# Design review: an antibody Fv against a SAM domain-containing protein

The starting design is an antibody Fv set against a largely helical face of a eumetazoan SAM domain-containing protein.

Starting design: VH: DVKLQESGGGLVQPGGSLKLSCAASGFTFSSFSMSWVRQTPEKRLEWVAYIAKGFGRTYYPDTVKGRFTISRDNAKNTLYLQMNSLKEDTAMYYCARVSRLSPYSTLMDVWGAGTTVTVSS VL: DIQMTQSPSSLSASLGGKVTITCKASQDLYELIAWYQHKPGKGPRLLIHYHSNLQPGIPSRFSGSGSGRDYSFSISNLEPEDIATYYCLQEAADDTFGGGTKLEIK

Target: MASSGSDMSFWIGFFKEAGIPAGDAANYAVTFSDNRITRSMLLDLNKEYLNDMGITILGDVIAILKHSKTVFNQVPE

Here is the predicted structure of the unmutated complex.
């Protein structure tokens, strides 16, 4: 596994907040980490990129894309 | 004040059904995911249902999947747990709010006082 | 499912003392663990999340630490109000709780 513990904990939390089931959230977190997706890329995500990463359940794709906009619009400290 | 109040517990026979309610106040109910957690007579805590905010996908552990249904009525600020085919389900049932305060985890930061379900013949 | 082994199941300590409770997980939690206090007649109260972060209003005599699969929770300067059962909760997958630790003050 190339991803760090803090990357994993961030992505697990991200997917759970998007409404993804906890078991799938952990798997999606591995996928994002393995594909080197970073927080700065959240507005660049689209259906095609998610599908390329094997995330194809339409409800999950919609939830992830909506949540990506919410997280990106949060003001950093 | 943020408050959750469960109701609807009682005595029920094996194979029976019961519907629990949880009234929420003091926060924007529709903005929060919600869970049900139970404490068994052995004092173990077990998560039993989760519903996401909004139009809310639902999730269950295998022990209750197919028998329990979590639902919500955002207009009434109320969470529900429909429990069918009751068997080894005697417990205190808690309603809990899932916080979104941390990007590292989702938290059950507000809990009710619980309602008791007893399954006996 | 992630199995959580919480130790000890009960303990007794003196006022003003310090106690430590441990949780060991069957796999890495990535620090996604919380600690709850539970008193009879009330719902559980969240004390600590993300292994060491105190919730607002929780006294600093409560603390948490750990990484990987091994986590600890401590209460220093024990007060009578700390009589309760304490639970860890892992949040890395479907939520599972440790078996609980009943704390008594002698």
């Amino acid at each position: 596994m190339a991803s760090s513990g803090s990357d994993m904990s961030f992505w697990i939390g991200f997917f759970k907040e998007a409404g993804i089931p906890a078991g799938d959230a952990a798997n999606y977190a591995v996928t994002f980490s393995d594909n080197r997706i970073t927080r700065s890329m959240l507005l660049d995500l689209n259906k095609e990129y998610l599908n390329d990463m094997g995330i194809t359940i339409l409800g999950d794709v919609i939830a992830i894309l909506k949540h990506s906009k919410t997280v990106f619009n949060q003001v950093p400290e | 004040d943020v408050k959750l109040q469960e109701s609807g517990g009682g005595l029920v026979q094996p194979g029976g059904s019961l519907k629990l309610s949880c009234a929420a106040s003091g926060f924007t109910f529709s903005s929060f995911s919600m869970s049900w957690v139970r404490q068994t007579p052995e004092k173990r805590l077990e998560w039993v249902a989760y519903i996401a905010k909004g139009f809310g996908r639902t999730y269950y552990p295998d022990t209750v999947k197919g028998r329990f249904t979590i639902s919500r009525d955002n207009a009434k600020n109320t969470l529900y747990l429909q429990m069918n085919s009751l068997k080894e389900d005697t417990a205190m049932y808690y309603c809990a709010r899932v916080s979104r305060l941390s990007p590292y985890s989702t938290l059950m930061d507000v809990w009710g006082a619980g309602t008791t379900v007893t399954v006996s013949s | 499912d992630i199995q959580m082994t919480q130790s000890p199941s009960s303990l007794s300590a003196s006022l003003g003392g310090k106690v430590t409770i441990t949780c060991k997980a069957s796999q890495d939690l990535y620090e996604l663990i919380a600690w709850y206090q539970h008193k009879p007649g009330k719902g559980p109260r969240l004390l600590i999340h993300y292994h060491s972060n105190l919730q607002p209003g929780i006294p600093s005599r409560f603390s948490g630490s750990g990484s990987g699969r091994d986590y600890s929770f401590s209460i220093s300067n024990l007060e009578p109000e700390d009589i309760a059962t304490y639970y860890c909760l892992q949040e890395a997958a479907d939520d599972t709780f440790g078996g609980g630790t009943k704390l008594e003050i002698k």

All structures and outcomes here are computed, not measured, and real binding may differ. Numbering is sequential along each chain. Binder residues are marked VH or VL, and unmarked residues belong to the target.

In CDR-H2, VH K53 and VH R57 form salt bridges with E17 and D60, respectively. CDR-H3 lies along the helix bearing S9, F10, K16 and E17. The light chain meets M8, S9 and I12, and the backbone of VL E91 hydrogen-bonds to K16. Each mutant is built on and compared with the reference, the best design so far.

## 1. VH T106V

VH T106, in CDR-H3, rests against K16. Changing it to valine is predicted to boost binding, and this mutant becomes the reference. The valine touches G13 and E17 as well as K16, although VH Y59 loses a hydrogen bond to the G19 backbone. A methyl in place of the hydroxyl probably suits the helix surface left open by G13.

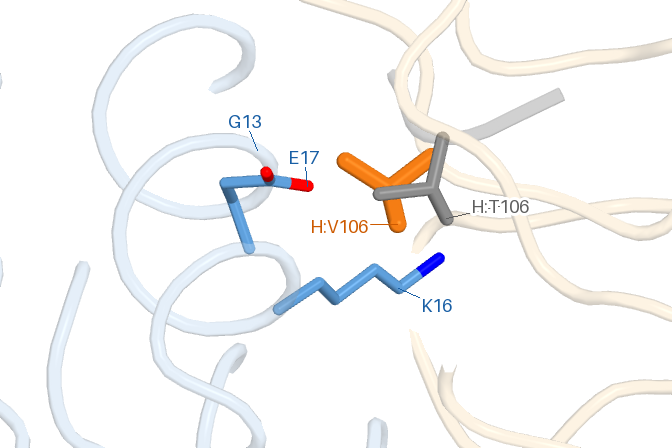
VH T106V beside target G13, K16 and E17, with the old side chain gray, the new one orange and target residues blue. Here and below, any dashes link polar atoms that lie close in one sampled model; only those that persist from model to model count as bonds in the text.

## 2. VH R57Y

Tyrosine replaces the CDR-H2 arginine that pairs with D60. The mutant ranks about level with the reference, which stays. The tyrosine finds no lasting contact, so the salt bridge seems to contribute little in this background.

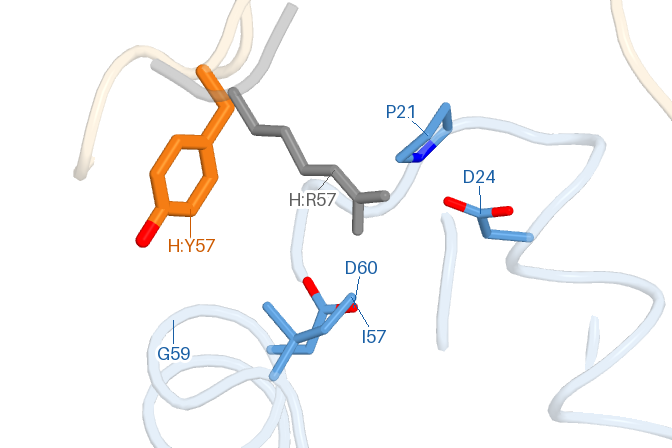
VH R57Y with target P21, D24, I57, G59 and D60.

## 3. VH S33E and VL A92L

VH S33 in CDR-H1 has no consistent target contact, while VL A92 in CDR-L3 grazes I12 and A26. The pair ranks far lower and is dropped. The complex cannot be modelled reliably, so new contacts are unknown. Either the added charge or the added bulk could be responsible.

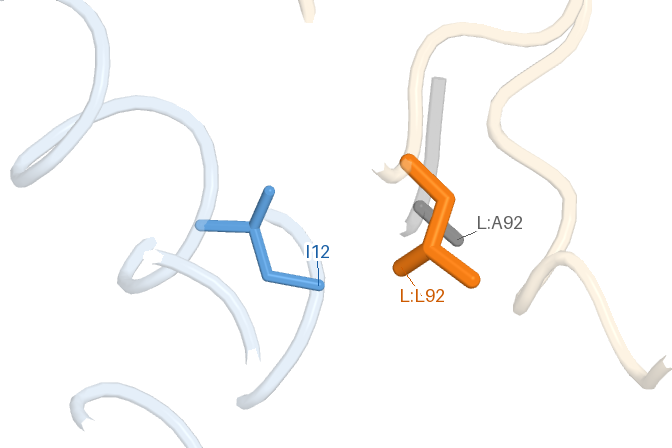
VL A92L with target I12.

## 4. VL Y30N, E31K and A93I

In CDR-L1, VL Y30 lies against G5, M8 and S9, and VL E31 has no regular partner. VL A93 in CDR-L3 brushes A22, G23 and A26. These edits are predicted to diminish binding greatly and are not kept. No dependable binding mode emerges. Losing the aromatic ring is a plausible cause, but it is not tested alone.

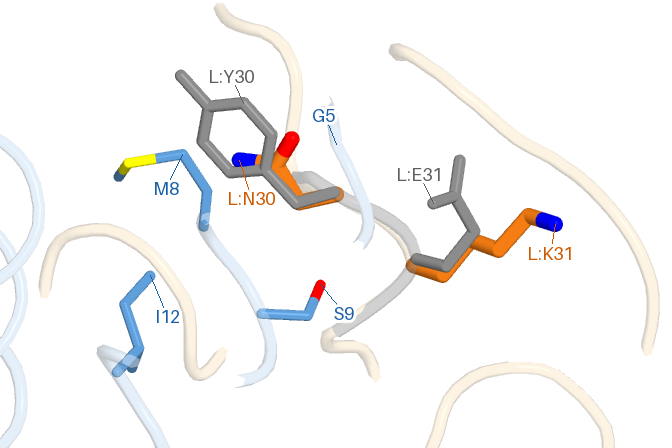
VL Y30N and E31K with target G5, M8, S9 and I12.

## 5. VH G54Y

This edit puts a large ring at a CDR-H2 glycine that has no stable contact. The mutant ranks higher and takes over as the reference. VH Y54 lies against A18, K66 and H67 and hydrogen-bonds to H67. Nearby, VH F55 reaches K66, while VH Y50 and VH Y59 gain hydrogen bonds to the backbones of K16 and G19, respectively. The newly covered surface apparently outweighs the contacts lost between VH A52 and G19 and between VH V106 and K16.

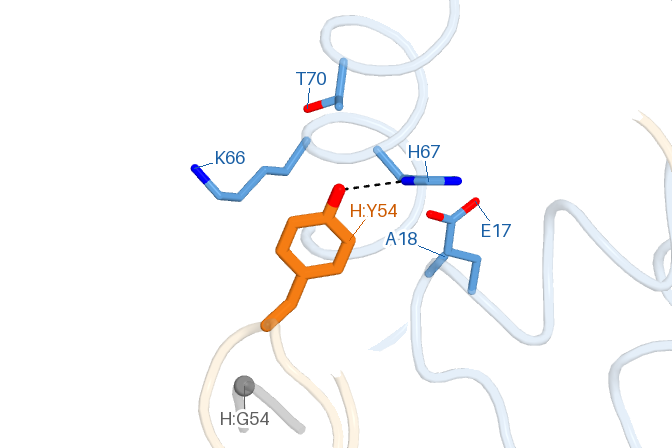
VH G54Y with target E17, A18, K66, H67 and T70.

## 6. VH Y50I and R100I

VH Y50 in CDR-H2 bonds to the K16 backbone, and VH R100 in CDR-H3 forms a salt bridge with E17. With isoleucine at both, the mutant ranks far lower and the reference stands. Its placement on the target is uncertain. Isoleucine's side chain can make neither polar interaction, which may explain the drop.

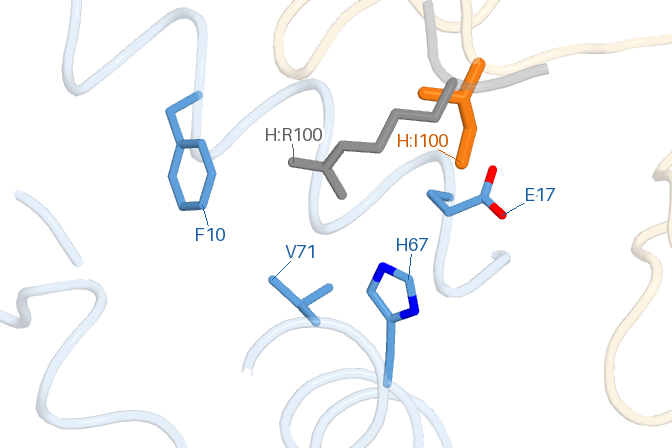
VH R100I with target F10, E17, H67 and V71.

## 7. VH P103E

VH P103, in CDR-H3, makes only glancing contact with F10 and R39. Glutamate here is predicted to diminish binding sharply, leaving the reference unchanged. There is no trustworthy model of the complex, so contacts cannot explain the result.

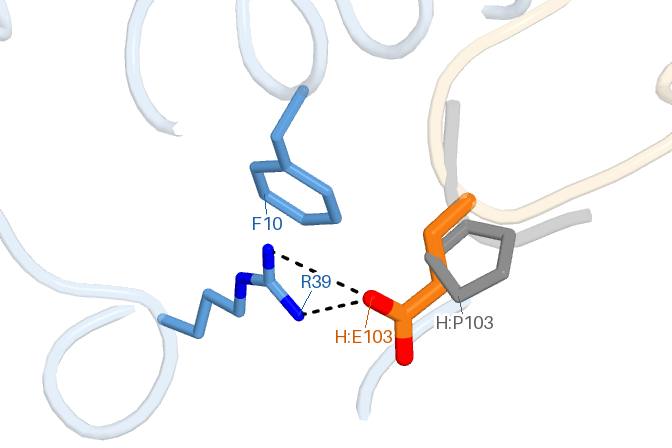
VH P103E with target F10 and R39.

## 8. VH Y54M, F55A and V106K

VH Y54 covers A18, K66 and H67, VH F55 meets I62 and K66, and VH V106 sits over G13 and E17. Replacing all three gives a mutant that ranks much lower and is discarded. The prediction settles on no clear arrangement. Removing the rings and crowding the helix with lysine could each contribute.

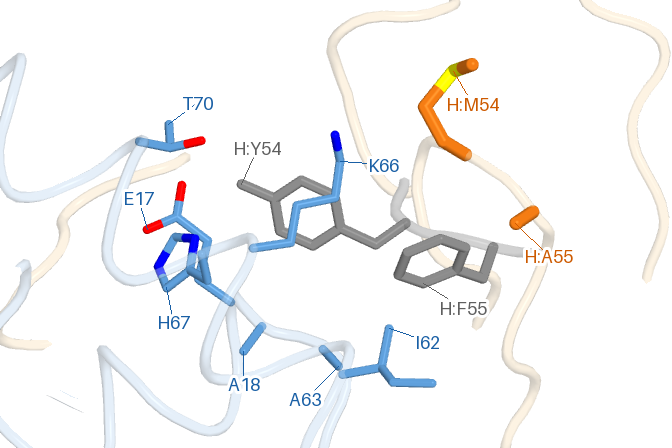
VH Y54M and F55A, laid onto the reference's pose, with target E17, A18, I62, A63, K66, H67 and T70.

## 9. VH P103E and VL E91T

VH P103, which skims F10 and R39, again becomes glutamate. Threonine also replaces VL E91 in CDR-L3, whose backbone bonds to K16. Together they are predicted to boost binding greatly, and both enter the reference.

VH E103 presses against F10 and forms a salt bridge with R39, while VL T91 keeps the backbone bond. At S9, VL Y30 trades packing for a backbone hydrogen bond, and VL Y50 loses its hydrogen bond. Only VL E91T separates this design from mutant 7, so it is decisive when VH E103 is present, though its effect alone is unknown. Perhaps the interface accepts a new negative charge only when another is removed.

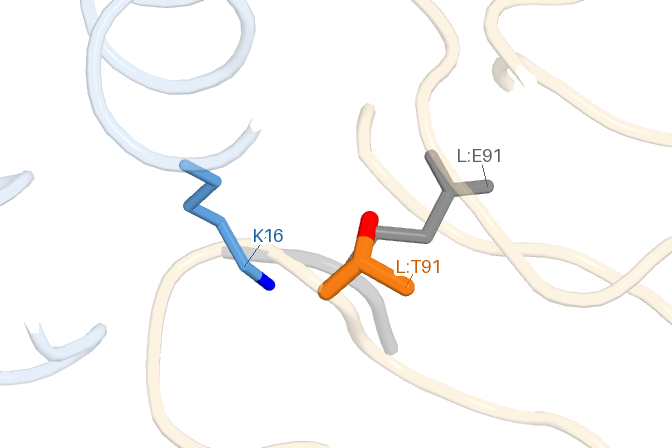
VL E91T with target K16.

## 10. VH R100Y

VH R100 lies against E17 and pairs with its charge. The tyrosine mutant ranks lower, so arginine stays. The ring touches G13 and E17 but cannot form the salt bridge, and the hydrogen bonds of VH Y50 to K16 and VH Y54 to H67 disappear. Contacts regained at S9 and K16 seem not to offset these polar losses.

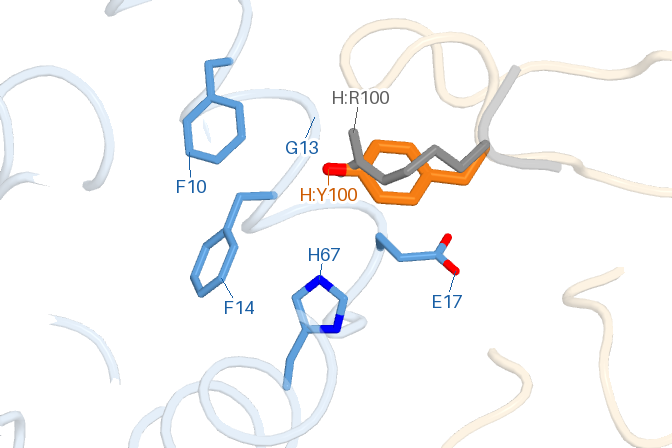
VH R100Y with target F10, G13, F14, E17 and H67.

## 11. VL Y50L

VL Y50, in CDR-L2, leans on S9. Leucine is predicted to diminish binding and is not adopted. It only brushes S3, S4 and G5, and VL Y30 loses its backbone bond to S9, although VH Y104 gains a hydrogen bond to R39. The flat ring probably covers S9 better than a shorter, branched side chain.

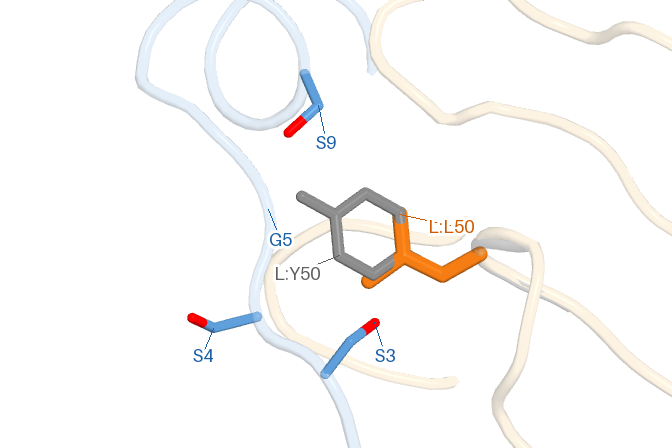
VL Y50L with target S3, S4, G5 and S9.

## 12. VH F32H, VL A93G and VL D94E

VH F32 in CDR-H1 has no persistent contact. In CDR-L3, the VL A93 backbone bonds to K16 and VL D94 lightly touches A22. The mutant ranks higher, and all three edits join the reference. Contacts are essentially unchanged and do not account for the gain. Glycine might let the loop settle more easily, but no edit can be credited individually.

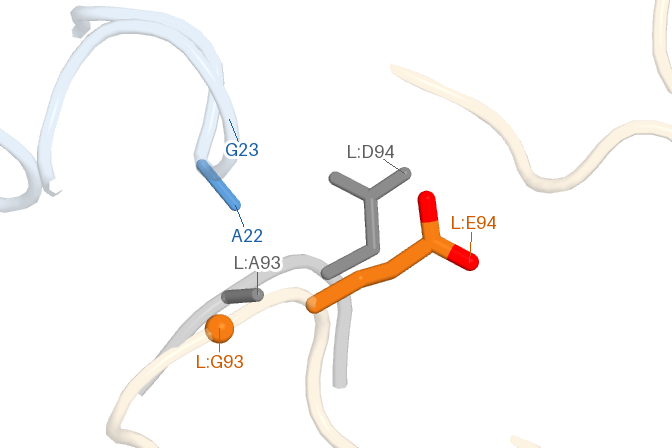
VL A93G and D94E with target A22 and G23.

## 13. VL L32H and G93F

VL L32 in CDR-L1 covers S9 and I12, and VL G93 holds K16 through its backbone. The two edits are predicted to diminish binding and are set aside. Both positions keep their contacts, with histidine adding a hydrogen bond to the S9 backbone and phenylalanine reaching A26. However, VH F55 loses A63 and VH R57 loses a bond to the G19 backbone. The light chain's gains may come at the expense of CDR-H2's fit.

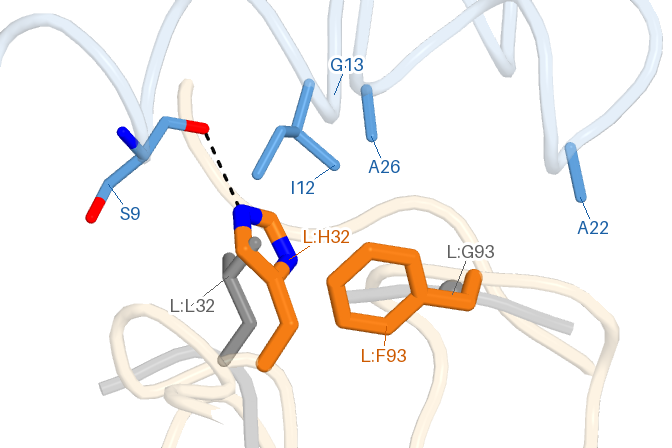
VL L32H and G93F with target S9, I12, G13, A22 and A26.

## 14. VH F55M, R100S and V106H

VH F55 contacts I62, A63 and K66, VH R100 pairs with E17, and VH V106 covers G13 and E17. This mutant ranks lower, and the reference holds. Methionine retains I62 and A63 but not K66, serine scarcely reaches E17, and histidine meets K16 and E17. The missing salt bridge is a likely contributor, in line with the other edits at VH R100, but is not isolated here.

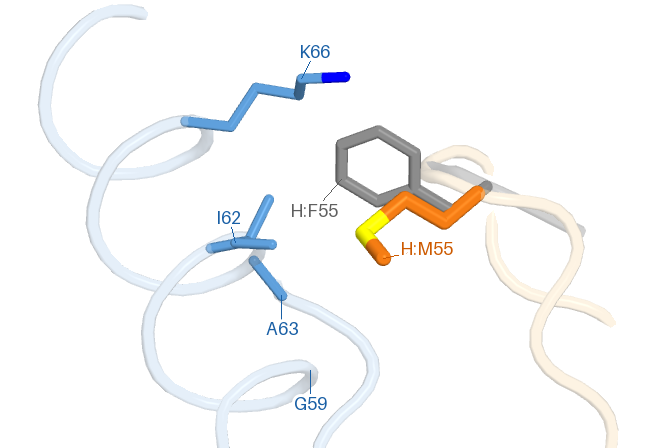
VH F55M with target G59, I62, A63 and K66.

## 15. VH K53G, VL L32S and VL A92V

VH K53 forms a salt bridge with E17, VL L32 lies over S9 and I12, and VL A92 is in faint contact with I12 and A26. The combination is predicted to diminish binding and is not carried forward. Valine fits against I12, but glycine gives up E17 and serine only grazes S9. VL Y30 also loses I12 and its backbone bond to S9. The two shortened side chains probably cost more than valine returns.

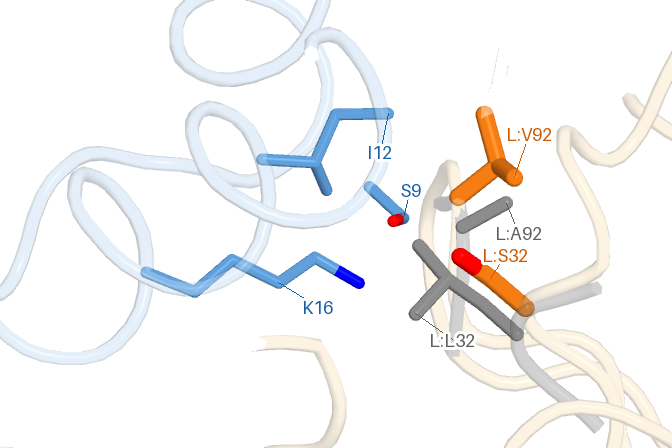
VL A92V and L32S with target S9, I12 and K16.

## The resulting design

Mutant 12 is the best overall, ranking far higher than the start, with a confidently predicted interface. It carries VH F32H, G54Y, P103E and T106V, and VL E91T, A93G and D94E.

Final design: VH: DVKLQESGGGLVQPGGSLKLSCAASGFTFSSHSMSWVRQTPEKRLEWVAYIAKYFGRTYYPDTVKGRFTISRDNAKNTLYLQMNSLKEDTAMYYCARVSRLSEYSVLMDVWGAGTTVTVSS VL: DIQMTQSPSSLSASLGGKVTITCKASQDLYELIAWYQHKPGKGPRLLIHYHSNLQPGIPSRFSGSGSGRDYSFSISNLEPEDIATYYCLQTAGEDTFGGGTKLEIK

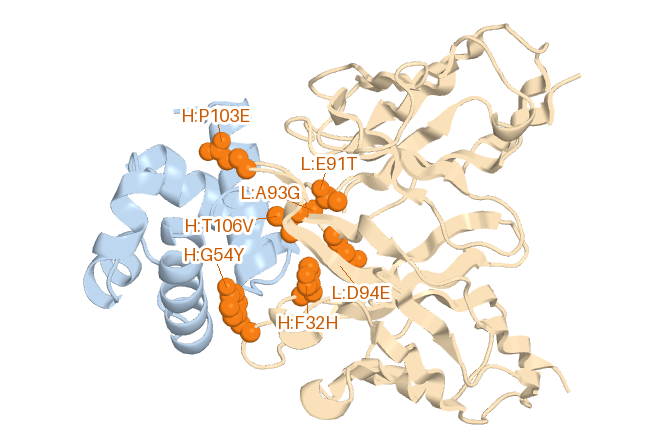
The final complex, with the target pale blue, the binder pale orange and side chains that differ from the start as orange spheres.

## What this target wants

The predictions favor positive side chains at E17, supplied by VH K53 and VH R100, and a compact nonpolar residue, VH V106, over G13. K16 is held by a salt bridge from VL D95, by the backbones of VL T91 and VL G93, and by a hydrogen bond from VH Y50 to its own backbone.

Around that center, they favor aromatic and nonpolar cover. VH Y54 and VH F55 lie on the helix from I62 to T70, and VH Y59 covers the G19 to P21 loop. VH Y104 joins VL Y30, VL L32 and VL Y50 around S9, F10 and I12. Glutamate at VH 103 is favored only alongside VL E91T. It still meets F10 in the final model, but its salt bridge with R39 does not persist.

The predictions argue against replacing VH R100, exchanging VL Y50 for leucine, or combining VH E103 with VL E91. Shrinking other contact residues or enlarging VL 92 and VL 93 also looks unfavorable, though that evidence comes only from combined edits.